Q: A phenylalanine on a helix, near a strand and a cluster of lysines and arginines, marks this site on the bacterial ribonuclease P protein component.

The target's sequence is: METIKSSQEISDLFSRGRRLNTPYLTFIVVPQKQHGLHGRVAFIAGKKLGNAVWRNTAKRRMRALCRELEGPWQSYDVIFLAKSGIMESSYSKVLTACDKTLKRAEIR

The starting binder, a nanobody, is: EVQLVESGGGLVQPGGSLRLSCAASGFTFSMIEMSWVRQAPGKGLEWIGEIKTDGRTPYNPSLKSLVTISRDNSKNTLYLQMNSLRAEDTATYYCTAIVYSGIAEGDFDEYWGQGTTVTVSS

Here is the predicted structure of the unmutated complex.
Amino acid sequence: METIKSSQEISDLFSRGRRLNTPYLTFIVVPQKQHGLHGRVAFIAGKKLGNAVWRNTAKRRMRALCRELEGPWQSYDVIFLAKSGIMESSYSKVLTACDKTLKRAEIR
Amino acid sequence: EVQLVESGGGLVQPGGSLRLSCAASGFTFSMIEMSWVRQAPGKGLEWIGEIKTDGRTPYNPSLKSLVTISRDNSKNTLYLQMNSLRAEDTATYYCTAIVYSGIAEGDFDEYWGQGTTVTVSS
């Protein structure tokens, strides 16, 4: 799984990315400019949502979602930004919403 | 532990100026991009701008003429200078940073200060 590793890159993508909202998380999507590059992902949880255990659990769930949705997606950098709802619903409900959202946006 | 603490808010007359500060700790300040965001009463969050590690300061185009972002790495402090203030600039102002969590590659945390409130009297 190819990841976005620098805080500088994250900050840039955060400011210019297209937001795709679900009740559980927001996808922030930026098309890659270079032909043939694999997509990349990052997982973000805000400190206000919960303690370190909560945030790490949310990121593990988002990483599992990413694998099952067959990410990273060619030609896209995608940030998974947690919302409080991600821990308040079943994994299958979250997965279904994410799948619908990404398909509607033609990311997957 | 990462901490961000804003200060310098208060009551200011229309046309006035104000400088906000954000004291930061718990990370290597000079190596992290930081941002200012505001929320007017009853409105959503509005991004003001950021300061990059190379010193560039991209701004929200609608606020570009009002604001200047700077930082002092020796004091671990981010600044927001605001000029020609208007009633519509009344808001709570937050500094933010996205910092690598130190756990897994690609995992980040988003930190916010408590905010400082600016009121521009009409």

How are its variants compared?

A: Each trial makes a swap in the template, the best design so far. All structures and outcomes here are computed predictions, and none comes from an assay. Numbering is sequential along each chain and follows no antibody scheme.

Q: What does D107G do in the binder's CDR3?

A: It gives a predicted loss. Glycine removes a charge and loosens the backbone, but neither version is placed reliably on the target, so contacts cannot explain the result.

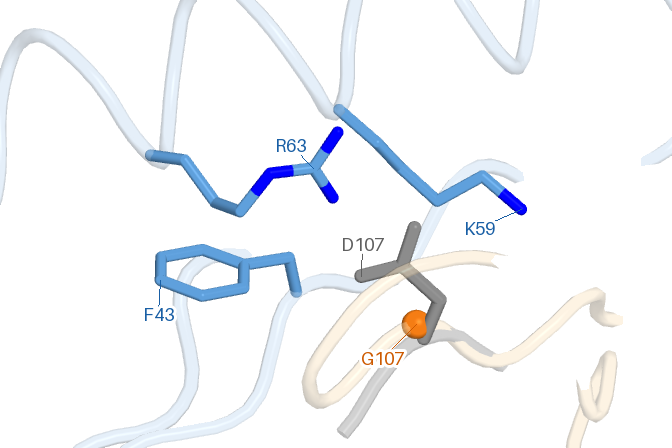
D107G, with the old side chain gray, the new residue orange, and target F43, K59 and R63 blue. Only one of the repeated predictions is pictured each time, with dashes for its possible hydrogen bonds; the text counts only contacts that most of the models share.

Q: And E105G, in the same loop?

A: It scores below the template. Another acid is removed, and again there is no trustworthy pose to interpret. The starting sequence stays.

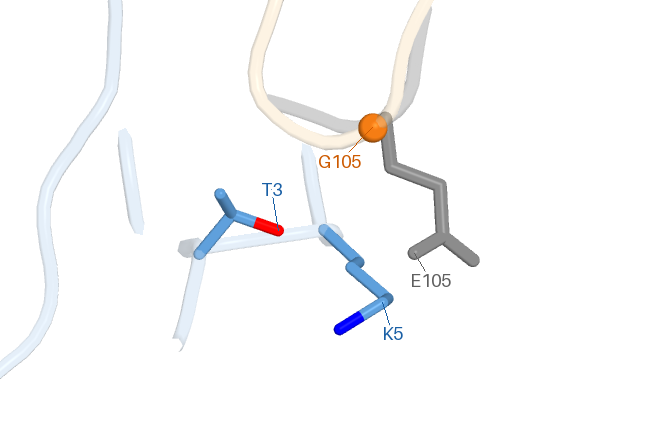
E105G beside target T3 and K5.

Q: What about E33D in CDR1?

A: That is a large predicted gain, and it becomes the template. The binder now has a well-defined pose, with D33 against Q8 and S11 on a target helix. The charge is unchanged, so aspartate may simply fit there better than the more flexible glutamate.

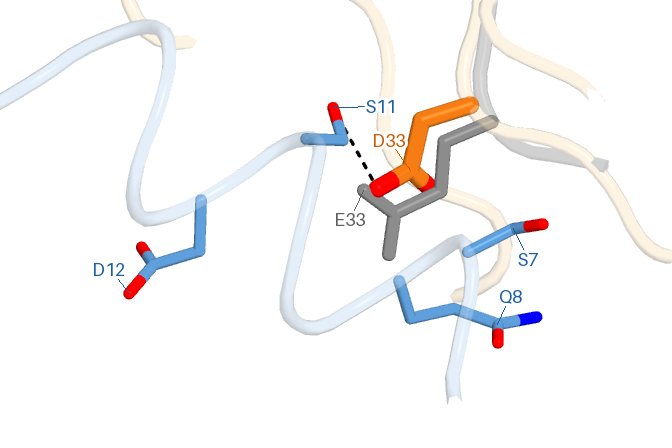
E33D with target S7, Q8, S11 and D12.

Q: How does E110H in CDR3 fare?

A: It scores above the template and is carried forward. Both residues form backbone hydrogen bonds with the backbone of target A45 and K47, but histidine also rests against target F14. Its ring plausibly suits that aromatic surface better than a carboxylate does.

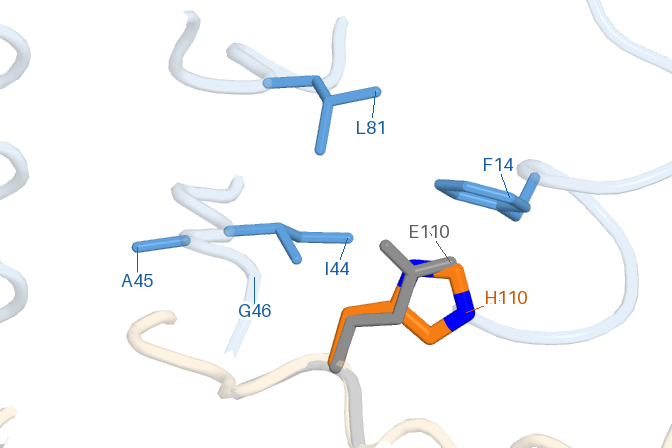
E110H with target F14, I44, A45 and G46.

Q: And its neighbour, Y111E?

A: This is expected to be a stronger binder, and the swap is kept. Y111 lies against target K47, whereas E111 forms a salt bridge with it. The binder's framework V2 also gains a backbone hydrogen bond to K47. Pairing the lysine's charge appears more useful than packing beside it.

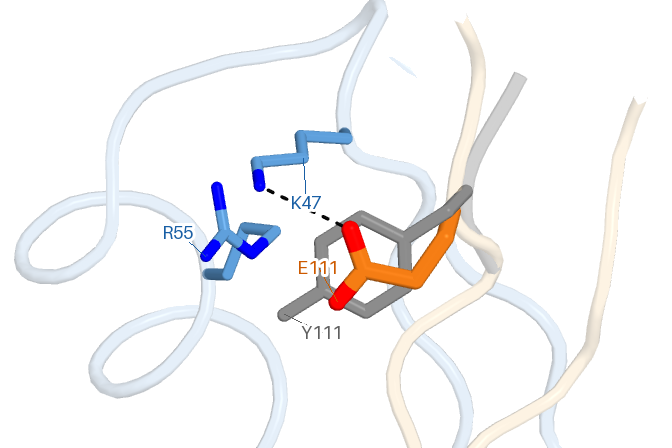
Y111E near target K47 and R55.

Q: What happens with M31S in CDR1?

A: The prediction is essentially unchanged, so M31 stays. Methionine only grazes target Q8 and serine makes no lasting contact, which suggests there is little to lose here.

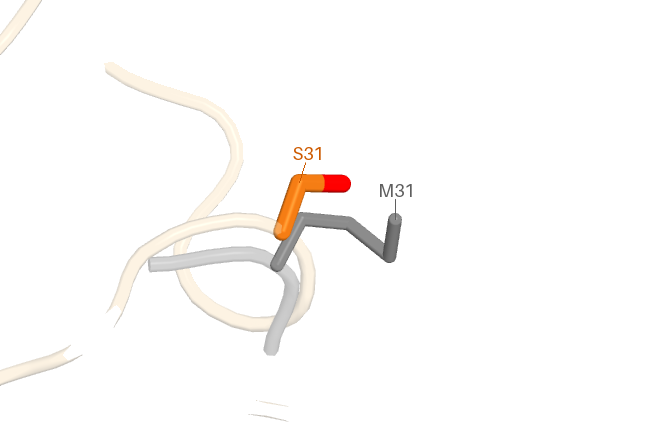
M31S, with no target residue close enough to draw.

Q: And I32Y, next along the loop?

A: It scores about level with the template and is not kept. Tyrosine sits against target S7, which isoleucine only brushes. More contact with a small polar residue seems to add little.

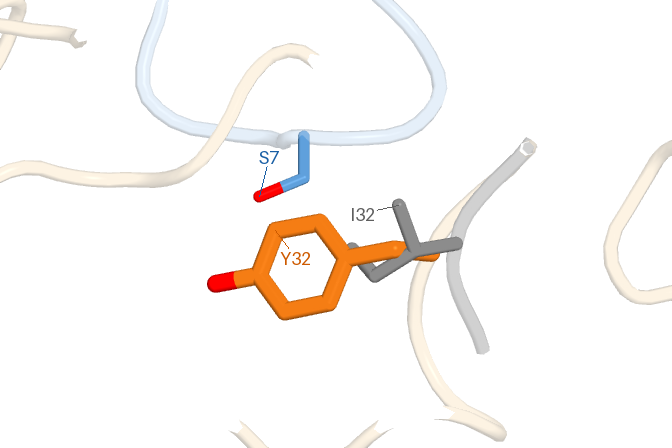
I32Y beside target S7.

Q: What does K52Y do in CDR2?

A: It brings a predicted loss. K52 lightly touches target S11 and D12, and tyrosine retains only a glancing contact with D12. Lysine may offer a favorable charge near that acid, though such faint contacts cannot settle the cause.

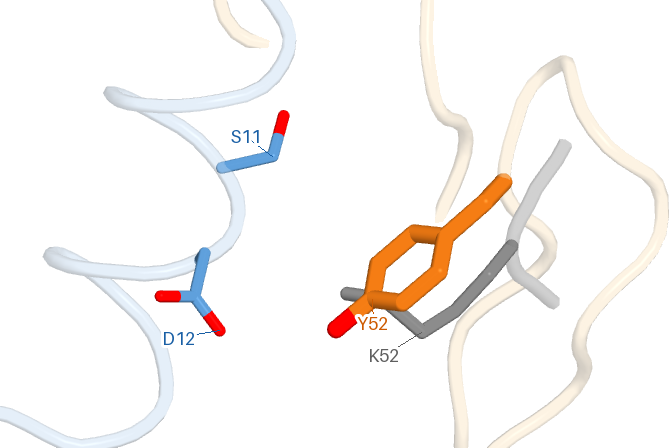
K52Y with target S11 and D12.

Q: Back in CDR3, what about G106H?

A: It scores far below the template. G106 hydrogen-bonds backbone to backbone with F43 in the target's strand, and with histidine the binder has no dependable pose. A bulky side chain probably lacks room where the chains come so close.

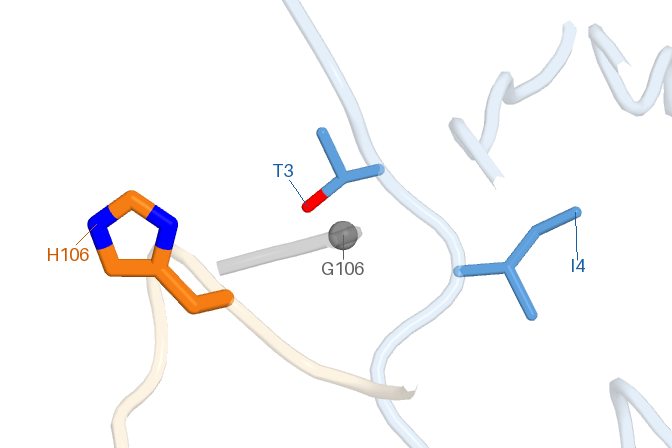
G106H laid onto the template's pose, with target T3 and I4.

Q: And the smaller swap, G106A?

A: It is expected to be a weaker binder than the template, with a smaller drop than for histidine. Alanine keeps the bond to target F43 and adds packing against T3 and A42, while binder E105 gains a salt bridge with target K5. Those additions do not explain a loss. Perhaps even a methyl group strains a backbone arrangement that suits glycine.

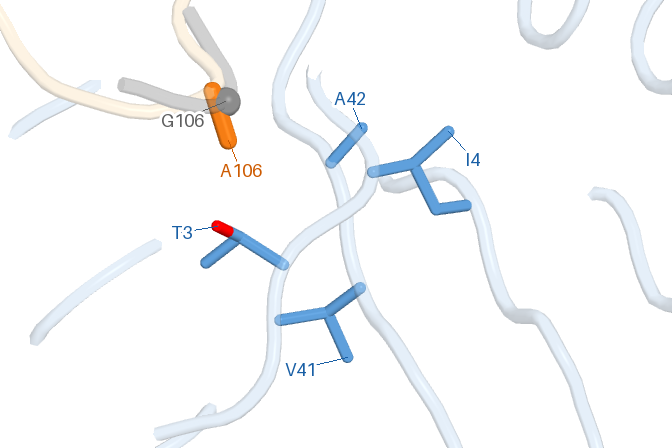
G106A with target T3, I4, V41 and A42.

Q: How does D109E in CDR3 compare?

A: It scores below the template. Either acid lies against target R55 and forms salt bridges with R55 and K59, but binder V2 loses its hydrogen bond to target K47. The longer side chain may preserve its own pairings by shifting the binder slightly.

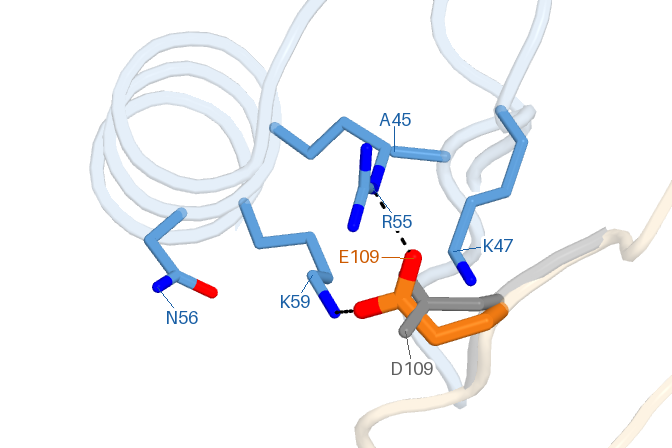
D109E with target K47, R55, N56 and K59.

Q: What about D107W?

A: The predicted loss is large. In this template, D107 sits against target K59 and forms a salt bridge with R63, whereas the tryptophan variant cannot be placed reliably. A large neutral ring is probably a poor substitute for an acid in this basic patch.

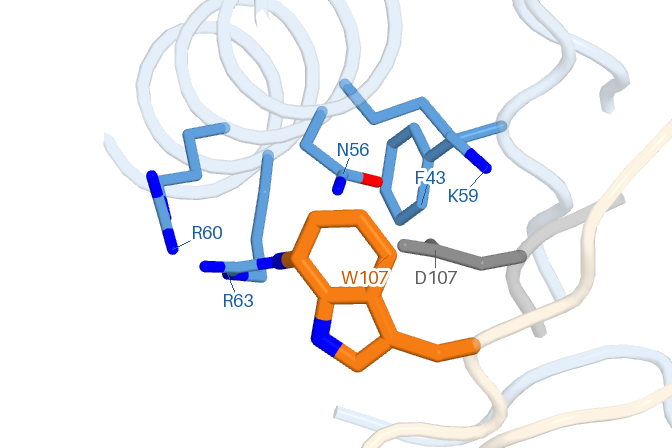
D107W with target F43, K59, R60 and R63.

Q: And I98H, near the start of CDR3?

A: Weaker binding is expected. Histidine keeps isoleucine's contacts with target I10, F14 and I44, adding a hydrogen bond to S11 and a backbone one to S7. However, binder D33 and E50 lose their hydrogen bonds to target S11, and binder F108 loses contact with target A42. A polar ring seems to suit this hydrophobic patch less well and to unsettle its neighbours.

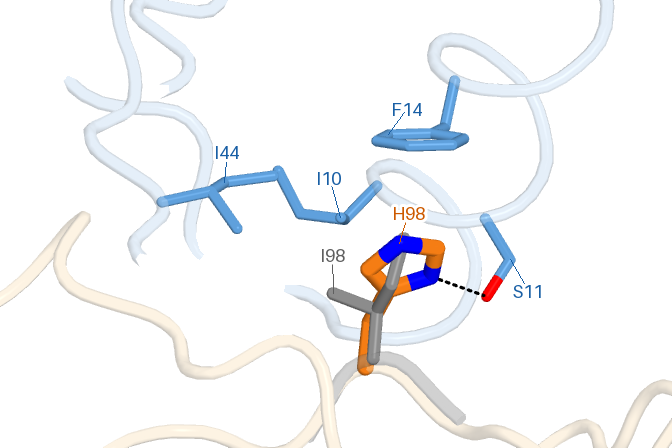
I98H with target I10, S11, F14 and I44.

Q: What does D33F do in CDR1?

A: It scores about the same, so D33 remains. In this template, aspartate hydrogen-bonds to target Q8 and S11, while phenylalanine packs against both. Binder E50 also loses its bond to S11 and sits near the like charge of target D12. Packing may offset those costs. Since a large ring is tolerated, size alone cannot explain glutamate's poor showing here.

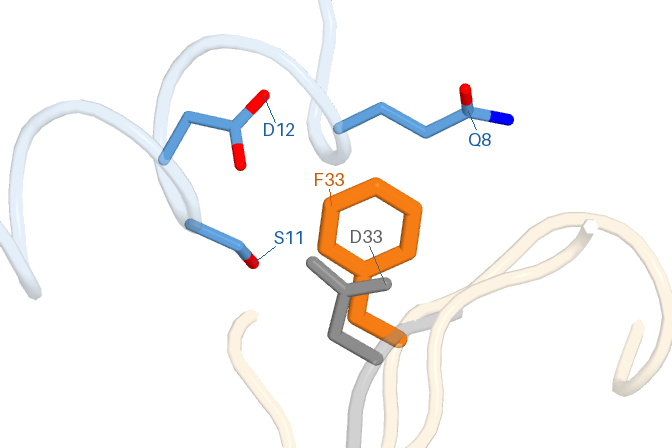
D33F with target Q8, S11 and D12.

Q: How about S101R in CDR3?

A: It is expected to be a far weaker binder. Serine only skims target K59, yet with arginine the pose becomes uncertain. A long, positive side chain near that lysine could cause repulsion, crowding or both.

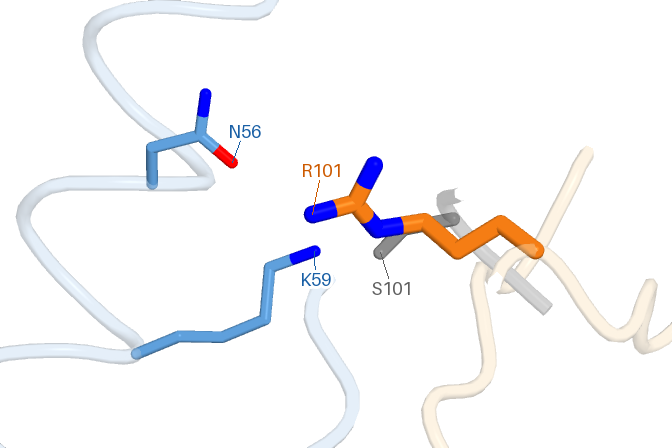
S101R laid onto the template's pose, with target N56 and K59.

Q: What happens when H110E restores the starting residue?

A: There is a predicted loss. The backbone bonds to target A45 and K47 persist, but the contact with F14 disappears. That supports the idea that the histidine side chain itself contributes.

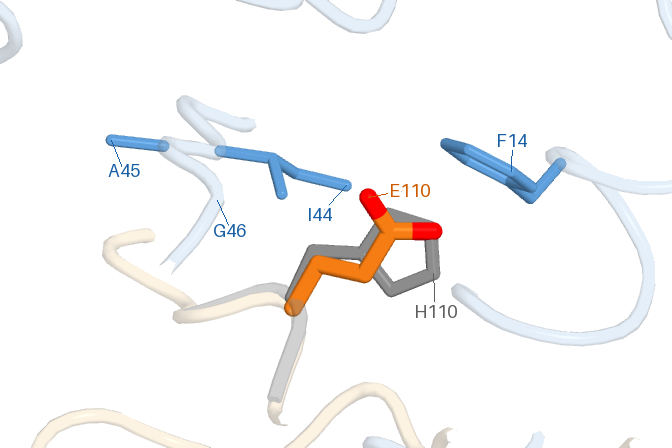
H110E with target F14, I44, A45 and G46.

Q: And H110M?

A: It also scores below the template. Methionine keeps the backbone bonds and reaches target F14, but binder V2 loses its bond to target K47. Touching F14 is apparently not enough, and histidine's flat shape or polarity may matter too.

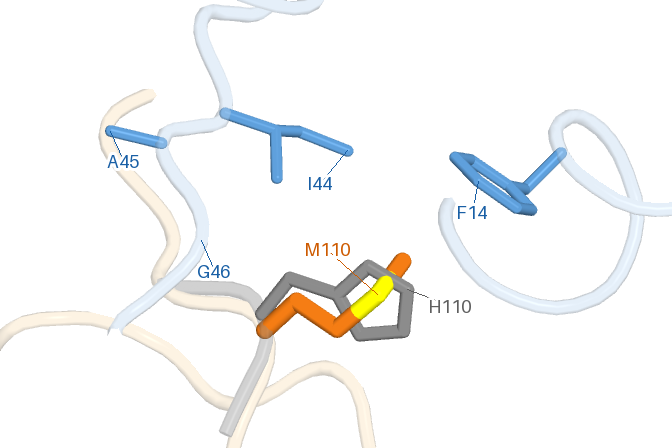
H110M with target F14, I44, A45 and G46.

Q: What does E105Y do?

A: It produces a large predicted loss. E105 lies against target K5 and makes a backbone hydrogen bond to R63, while tyrosine leaves no convincing pose. An acid probably suits these basic surroundings better than a bulky, neutral ring.

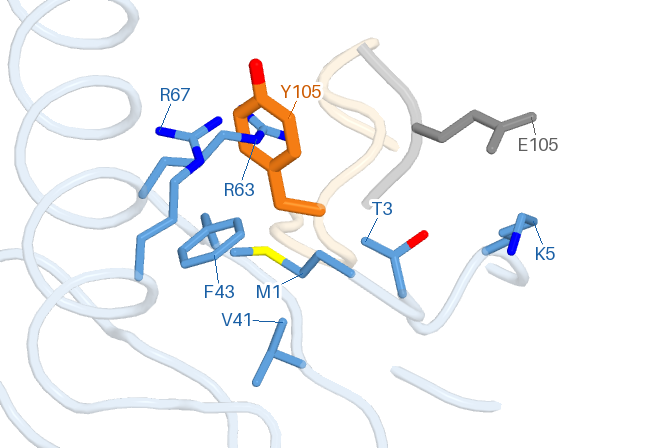
E105Y laid onto the template's pose, with target T3, K5, F43 and R63.

Q: Which design is best overall?

A: The one carrying E33D, E110H and Y111E, which scores far above the start and has a confidently predicted interface.

Its sequence is: EVQLVESGGGLVQPGGSLRLSCAASGFTFSMIDMSWVRQAPGKGLEWIGEIKTDGRTPYNPSLKSLVTISRDNSKNTLYLQMNSLRAEDTATYYCTAIVYSGIAEGDFDHEWGQGTTVTVSS

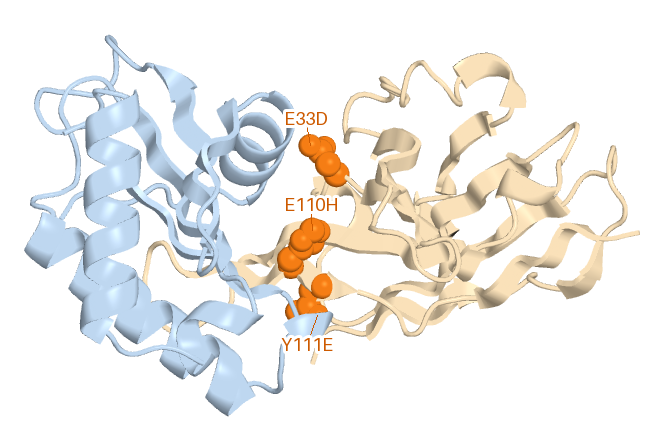
The whole final complex, with the target pale blue, the binder pale orange, and side chains that differ from the start as orange spheres.

Q: What does this target want from a binder?

A: The predictions favor a CDR3 that runs along the target's strand, with binder G106, F108 and H110 pairing with the backbone at target F43, A45 and K47. Glycine is preferred at 106. Binder I98 covers the target's hydrophobic I10, F14 and I44, F108 nestles against I10 and A42, and histidine is the best of the residues tried at 110, beside F14.

Around that core, they favor acids facing the target's basic residues: E105 at K5, D107 at R63, D109 at R55 and K59, and E111 at K47. Binder D33 and E50 hydrogen-bond to the helix around target S11, although phenylalanine does about as well at 33.

They disfavor bulk at binder position 106, histidine at 98, arginine at 101, tyrosine at 52, removing the acids at 105 and 107, and lengthening aspartate to glutamate at 33 or 109. Extra contacts alone do not ensure a predicted gain.